Researcher: The target is a MOSC domain-containing protein from Eubacteriales.

Target sequence: MWIVQGISKKKDDVWKNHQEIFLQTSKDENISLITSKGYDSLTQDIIKGFCHFKFKANFVIKGIDLEKITINTLLTIGDAVIKITEIEKKCHQQCPAFTKNHSCTLGQQIFFGKVVQEGLVKKGAKVNI

Starting nanobody: EVQLQASGGGFVQPGGSLRLSCAASGSISSLDMVGWFRQAPGKEREFVSAILMDRSGSSYYADSVKGRFTISRDNSKNTVYLQMNSLRAEDTATYYCAPIQDDFFFGTIKYWGQGTQVTVSS

The two are predicted to dock like this:
Amino acid sequence: MWIVQGISKKKDDVWKNHQEIFLQTSKDENISLITSKGYDSLTQDIIKGFCHFKFKANFVIKGIDLEKITINTLLTIGDAVIKITEIEKKCHQQCPAFTKNHSCTLGQQIFFGKVVQEGLVKKGAKVNI
Amino acid sequence: EVQLQASGGGFVQPGGSLRLSCAASGSISSLDMVGWFRQAPGKEREFVSAILMDRSGSSYYADSVKGRFTISRDNSKNTVYLQMNSLRAEDTATYYCAPIQDDFFFGTIKYWGQGTQVTVSS
Repeated sequence: MWIVQGISKKKDDVWKNHQEIFLQTSKDENISLITSKGYDSLTQDIIKGFCHFKFKANFVIKGIDLEKITINTLLTIGDAVIKITEIEKKCHQQCPAFTKNHSCTLGQQIFFGKVVQEGLVKKGAKVNI
Repeated sequence: EVQLQASGGGFVQPGGSLRLSCAASGSISSLDMVGWFRQAPGKEREFVSAILMDRSGSSYYADSVKGRFTISRDNSKNTVYLQMNSLRAEDTATYYCAPIQDDFFFGTIKYWGQGTQVTVSS
């Protein structure tokens, strides 16, 4: 079961958590998504890189199977639909998370999309393909 | 497209200090993050420090420079700075500043500029 675990959006240059948001096709052209596994990594990794410094997710999705997600997949999230535009955030070659004793897999947990159907999304909402 | 140019390098003795400047061709407040990197001869370019261009202005440092280097910005001068204190021979490198952008293709930093040489030697 794939569910919305967390919702955040930037307002007044500050990221804020929400219990719900209404997605709009004209405003929400670059939605950032992360798995719950990736979200834990953002906060718990000892060796940090550029994703840890600056990546913010609009949605944290629990239980999602990324092997089923491809570019152009239509992801139903609550009452809205998001078309996936990027799978796996690409890493900078000079990212400090790439040390000789460590490789970072956080980017594999990050994906992006654009809203193609407007709708309300609440925490706990179902996510389907 | 904002391009960044590093300057302020020079020759300094161990224990000395230098301040590098990173001047932008456009508004630095339009960028996600600005980073300092360095490359010594025969070595790969490595991360030194970064600063978020949002209101938090959060800064980050490689372990090798933590406590010795300080990154800062001055939006009115459209410039990011790197204050380097307690310099060591291993800090000798060409220093570059570059934007670190959060777009679909940011897996590679595209525009490095010429950099500025820092040489630490007795």

Modeller: The structures and effects here all come from prediction, and no binding has been measured.

Researcher: Numbering sequentially along each chain, the first candidate is F104→G in the nanobody's CDR3. The phenylalanine rests against the target's E86 and F112. What happens?

Modeller: It ranks lower than the starting design, which remains the running best. Glycine only grazes target E86 and K89. Losing the ring's contact with F112 probably costs nonpolar burial, and glycine may also loosen the loop.

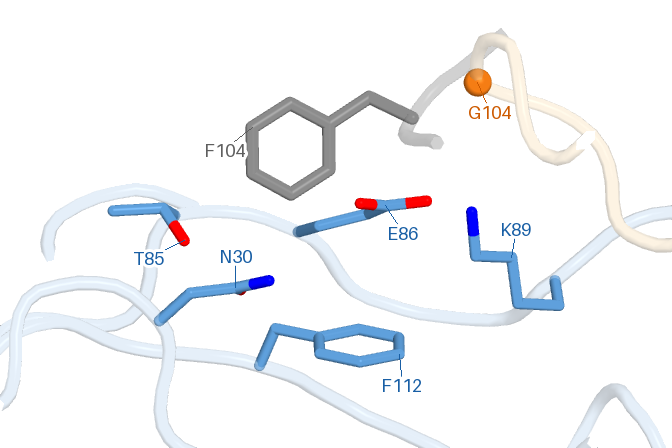
F104→G is shown near target E86, K89 and F112, with the old side chain gray, the new one orange and target residues blue. Throughout, dashed lines are the polar contacts of just the one model drawn; the discussion ignores those that don't recur across predictions.

Researcher: What about I109→V, also in CDR3, where isoleucine lies against target H92?

Modeller: Predicted binding is essentially unchanged, so isoleucine stays. Valine hardly reaches H92, while the nanobody's R45 picks up target Q94. A slightly shorter branched side chain seems tolerable here.

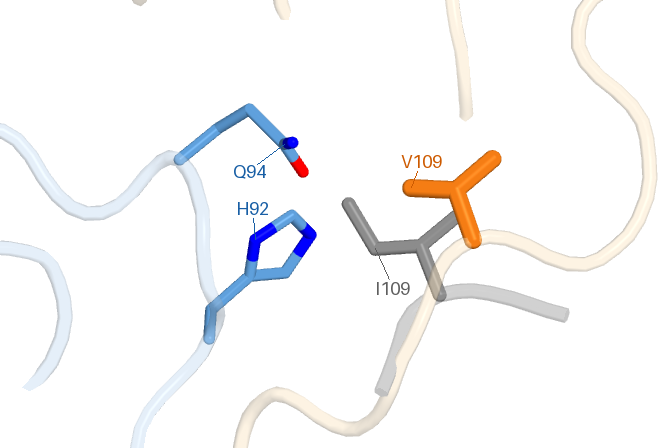
I109→V is shown beside target H92 and Q94.

Researcher: Next come L52→Y in CDR2, with D102→Y and G107→K in CDR3. L52 and D102 touch target K54, D102 forms a salt bridge with K89, and G107 skims target residues K90 to Q93.

Modeller: That candidate ranks far lower and is dropped. It has no reliable placement, so its contacts can't be read. Removing an acid and adding a lysine near the target's lysines could be unfavorable, but no single substitution can be blamed.

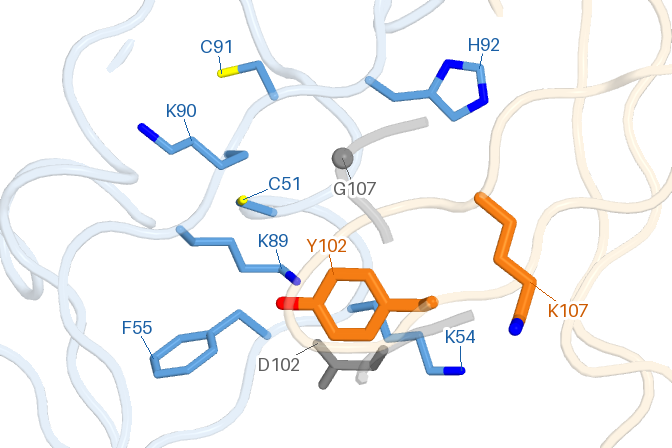
D102→Y and G107→K are shown near target K54, K89, K90 and H92.

Researcher: And I100→A in CDR3? The isoleucine touches target F50, and its backbone hydrogen-bonds to K54.

Modeller: This is predicted to diminish binding, so the starting design stands. Alanine keeps no consistent contact, and other CDR3 contacts rearrange. Isoleucine's bulk probably both covers F50 and supports the loop.

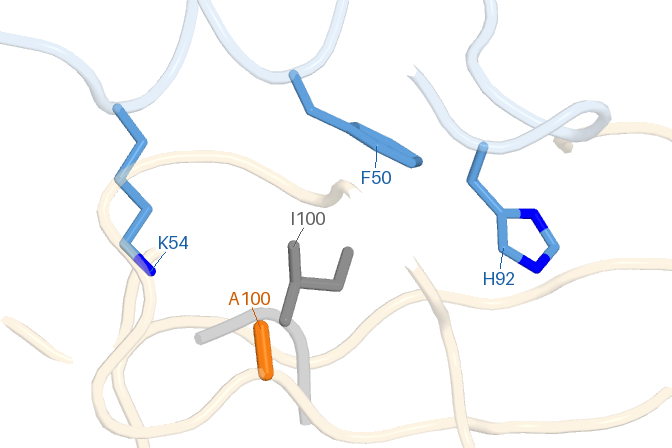
I100→A is shown with target F50, K54 and H92.

Researcher: Suppose we combine D32→Y in CDR1 with F104→W and G107→Y. D32 has a salt bridge to target K54, F104 meets E86 and F112, and G107 makes only glancing contact.

Modeller: The candidate is predicted to bind much more tightly and becomes the running best. In a shifted pose, Y32 lies against target K54 and hydrogen-bonds to it through its own backbone. W104 meets N30 and F112, with a backbone hydrogen bond to K89. Y107 nestles against F50, C51 and K89 and hydrogen-bonds to the C51 backbone. Added aromatic burial is a plausible reason, though this candidate can't apportion the credit.

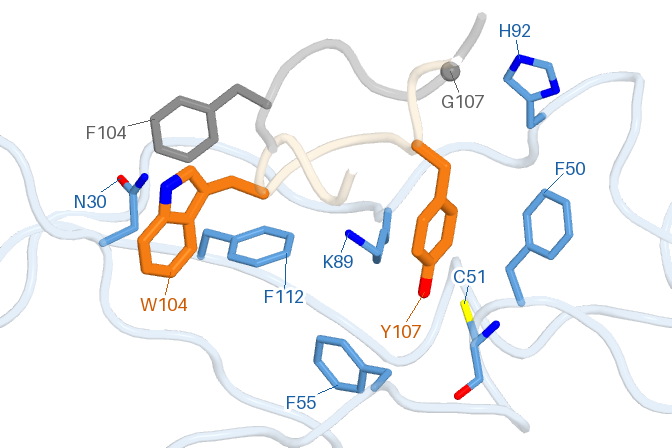
F104→W and G107→Y are shown near target N30, F50, C51, K89 and F112, with the old binder laid onto the new pose.

Researcher: From there, how does Y107→V fare, given the tyrosine's contacts with target F50, C51 and K89?

Modeller: It ranks far lower, and tyrosine stays. Valine still touches F50 and forms a backbone-to-backbone hydrogen bond with target K90, but loses C51 and K89. It seems too short to span this site.

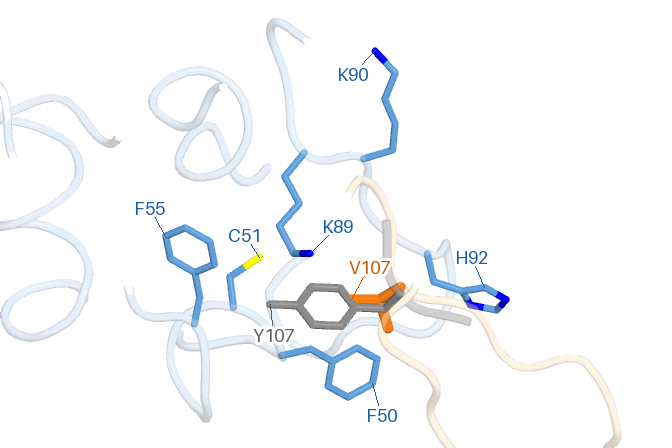
Y107→V is shown among target F50, C51, K89 and K90.

Researcher: What does I109→H do? The isoleucine now touches both H92 and Q94 on the target.

Modeller: It is predicted to diminish binding sharply and is set aside. No trustworthy pose emerges, so contacts can't explain the drop. A polar ring may be a poor substitute for a compact hydrocarbon here.

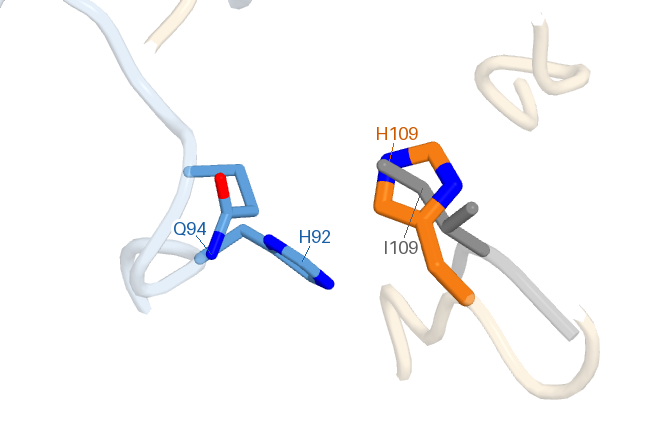
I109→H is shown beside target H92 and Q94, with the variant laid onto the earlier design's pose.

Researcher: Consider D102→Q, F105→K and F106→E, all in CDR3. D102 pairs with target K89. F105 touches N30, E86 and F112 and shares a backbone hydrogen bond with K90, while F106 just brushes K89 and K90.

Modeller: Together they rank far below the running best, which stands. Q102 hydrogen-bonds to K89, and E106 touches K90. K105 gains a salt bridge with E86 but loses N30, and several CDR2 contacts vanish. The new polar interactions apparently don't repay the loss of the rings and the original charge pair.

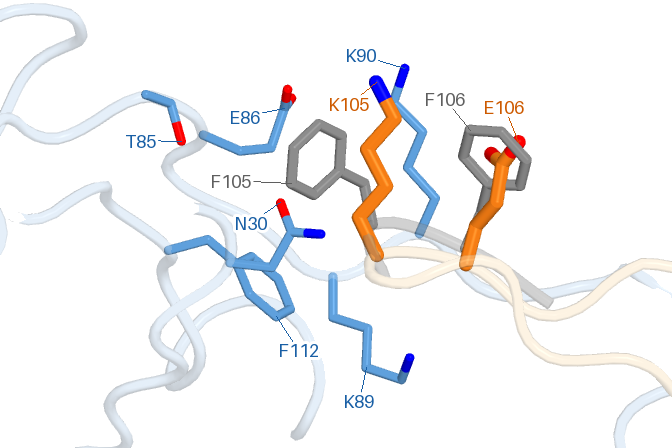
F105→K and F106→E are shown with target N30, E86, K89, K90 and F112.

Researcher: How about R55→H in CDR2, plus D102→K and Y107→L? R55 touches target V14, D102 pairs with K89, and Y107 sits against F50, C51 and K89.

Modeller: This candidate is predicted to bind far more weakly and isn't kept. Its position on the target is uncertain. K102 might repel target K89, and leucine lacks the ring's flat face, but the effects can't be separated.

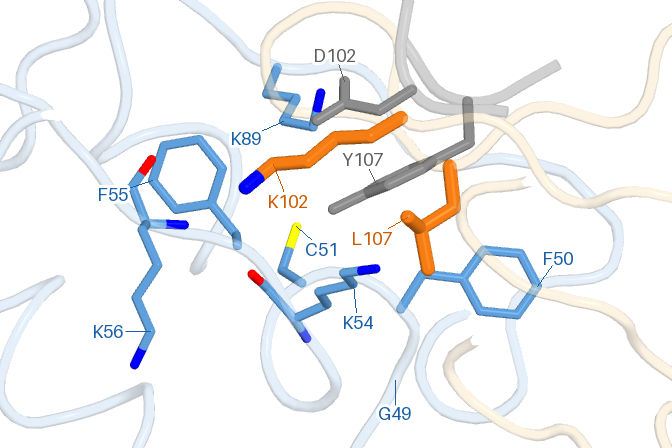
Y107→L and D102→K are shown near target F50, C51, K54 and K89, with the variant laid onto the earlier design's pose.

Researcher: Y32→D restores the original CDR1 residue. The tyrosine lies against target K54, with a backbone hydrogen bond to it. What follows?

Modeller: The reversal is predicted to boost binding and gives the new running best, retaining W104 and Y107. D32 touches K54, though without a salt bridge. The nanobody's M33 regains K54 and its R55 regains hydrogen bonds to target D12 and D13, while a few other contacts go. A small acid may suit the lysine's surroundings better. So the earlier gain evidently came from the CDR3 pair.

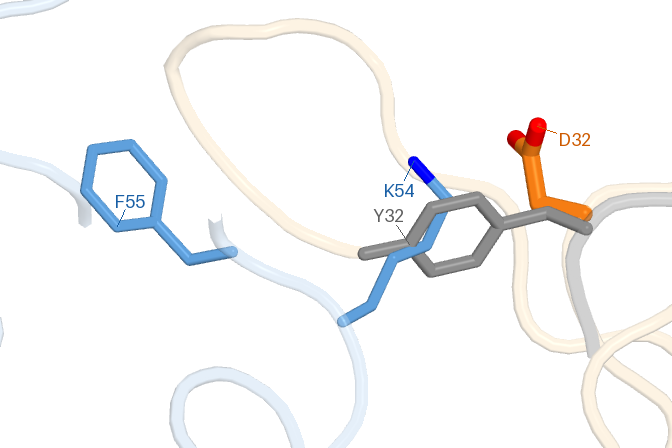
Y32→D is shown beside target K54 and F55.

Researcher: Then take L52→N, D102→Y and F105→Y. L52 touches target F53 and K54, D102 now forms salt bridges with both K54 and K89, and F105 meets N30, E86 and F112.

Modeller: The ranking falls much lower, so none is adopted. With no dependable pose, I can only suggest that losing the salt bridges or the leucine's nonpolar contact contributes.

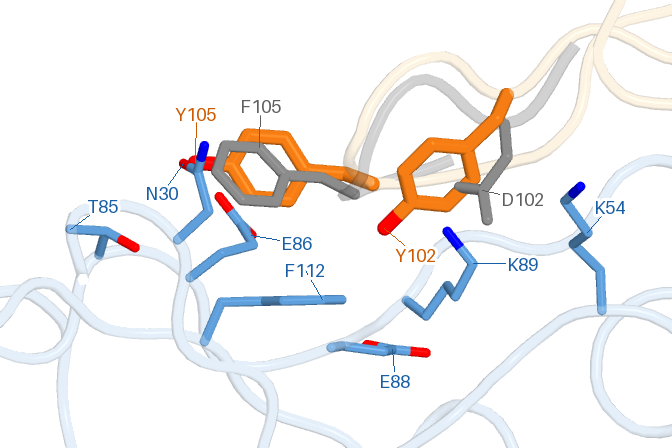
F105→Y and D102→Y are shown near target N30, K54, E86, K89 and F112.

Researcher: What of D102→A, W104→H and F105→I? D102 bridges the target's K54 and K89, both rings touch N30 and F112, and F105 also meets E86.

Modeller: Binding is predicted to be much weaker, and the running best holds. A102 loses the salt bridges, although the nanobody's D32 forms one with K54. H104 adds a hydrogen bond to E86, I105 loses N30, and Y107 loses its bond to the C51 backbone. Lost charge pairing and reduced aromatic surface could each matter.

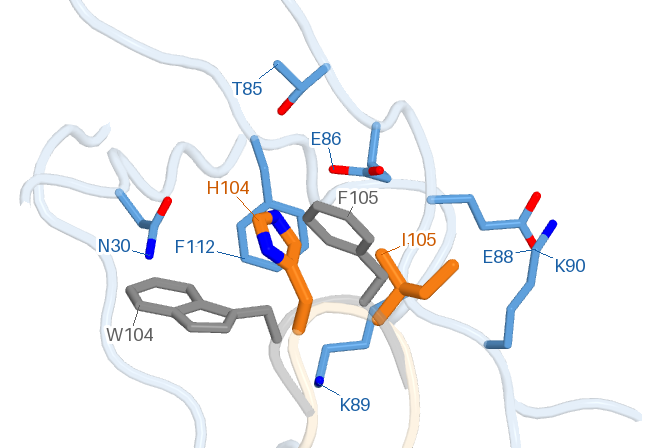
F105→I and W104→H are shown with target N30, E86, K89 and F112.

Researcher: Does I109→F change anything? The isoleucine still lies against target H92 and Q94.

Modeller: It ranks lower, so isoleucine remains. Phenylalanine keeps both contacts and reaches target F50, but the nanobody's Y107 loses a hydrogen bond to the F50 backbone. The ring may crowd its neighbor, so an extra contact need not help.

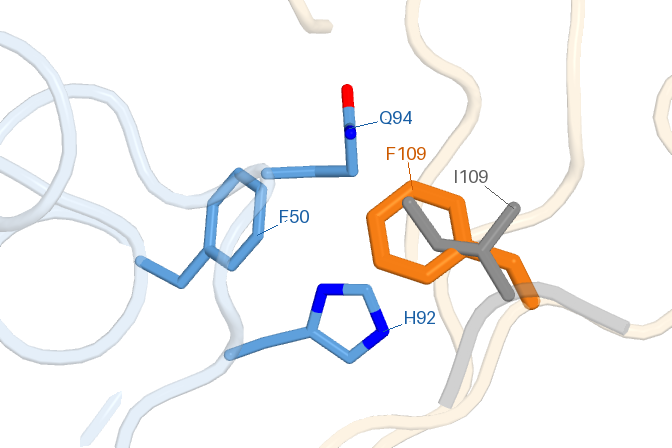
I109→F is shown with target F50, H92 and Q94.

Researcher: And Y107→F? The tyrosine touches target F50, C51 and K89 and hydrogen-bonds to the backbones of F50 and C51.

Modeller: The two rank about level, and tyrosine is retained. Phenylalanine loses those hydrogen bonds but keeps the packing and adds target K54. Set beside the valine result, this suggests that the ring matters more than the hydroxyl.

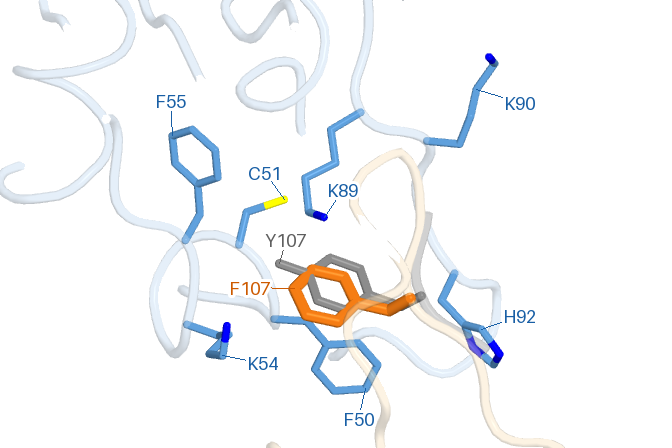
Y107→F is shown among target F50, C51, K54 and K89.

Researcher: What happens with W104→G, where tryptophan touches target N30 and F112 and its backbone hydrogen-bonds to K89?

Modeller: That is predicted to diminish binding greatly, so tryptophan stays. The backbone bond survives, but the N30 and F112 contacts disappear, as do the hydrogen bonds from the nanobody's Y107. The ring probably both covers the target and steadies CDR3.

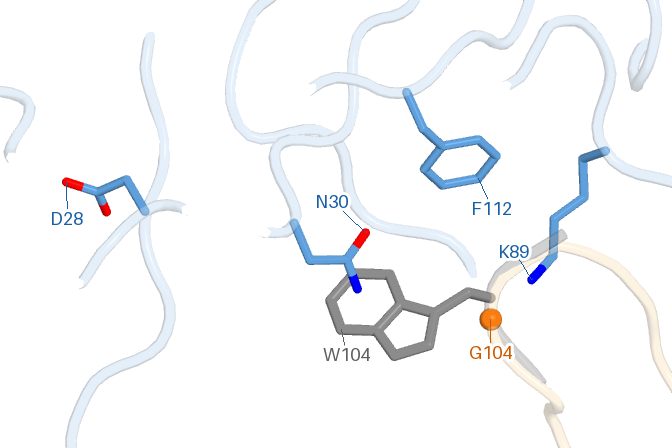
W104→G is shown near target N30, K89 and F112.

Researcher: Which design comes out best overall?

Modeller: The starting nanobody with just F104→W and G107→Y. It ranks far higher than the start, and its interface is predicted with confidence.

Final sequence: EVQLQASGGGFVQPGGSLRLSCAASGSISSLDMVGWFRQAPGKEREFVSAILMDRSGSSYYADSVKGRFTISRDNSKNTVYLQMNSLRAEDTATYYCAPIQDDWFFYTIKYWGQGTQVTVSS

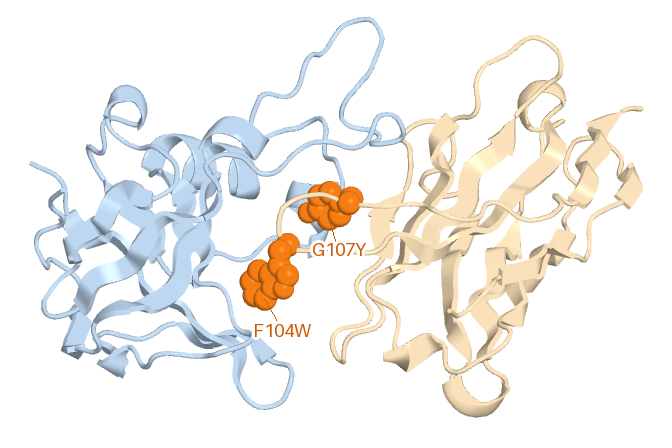
The whole final complex is shown with the target pale blue, the binder pale orange and the side chains that differ from the start as orange spheres.

Researcher: So what does this target want from a binder?

Modeller: The predictions favor aromatic rings at two CDR3 positions: tryptophan at 104, against target N30 and F112, and tyrosine or phenylalanine at 107, against F50, C51 and K89. They favor isoleucine at 100 over target F50, a compact branched side chain at 109 beside H92, and aspartate over tyrosine at 32 near K54.

The nanobody's D102, pairing with target K54 and K89, and its F105, beside F112, look worth keeping, although neither was changed alone. Its M33, F47, L52 and Y60 cover the target's helical patch around F53, and R55 reaches D12 and D13, though their individual worth is untested.

The predictions argue against glycine at 104, valine at 107, alanine at 100, and histidine or phenylalanine at 109. Combinations that give up the acid at 102 also fare poorly, even when they add polar contacts elsewhere.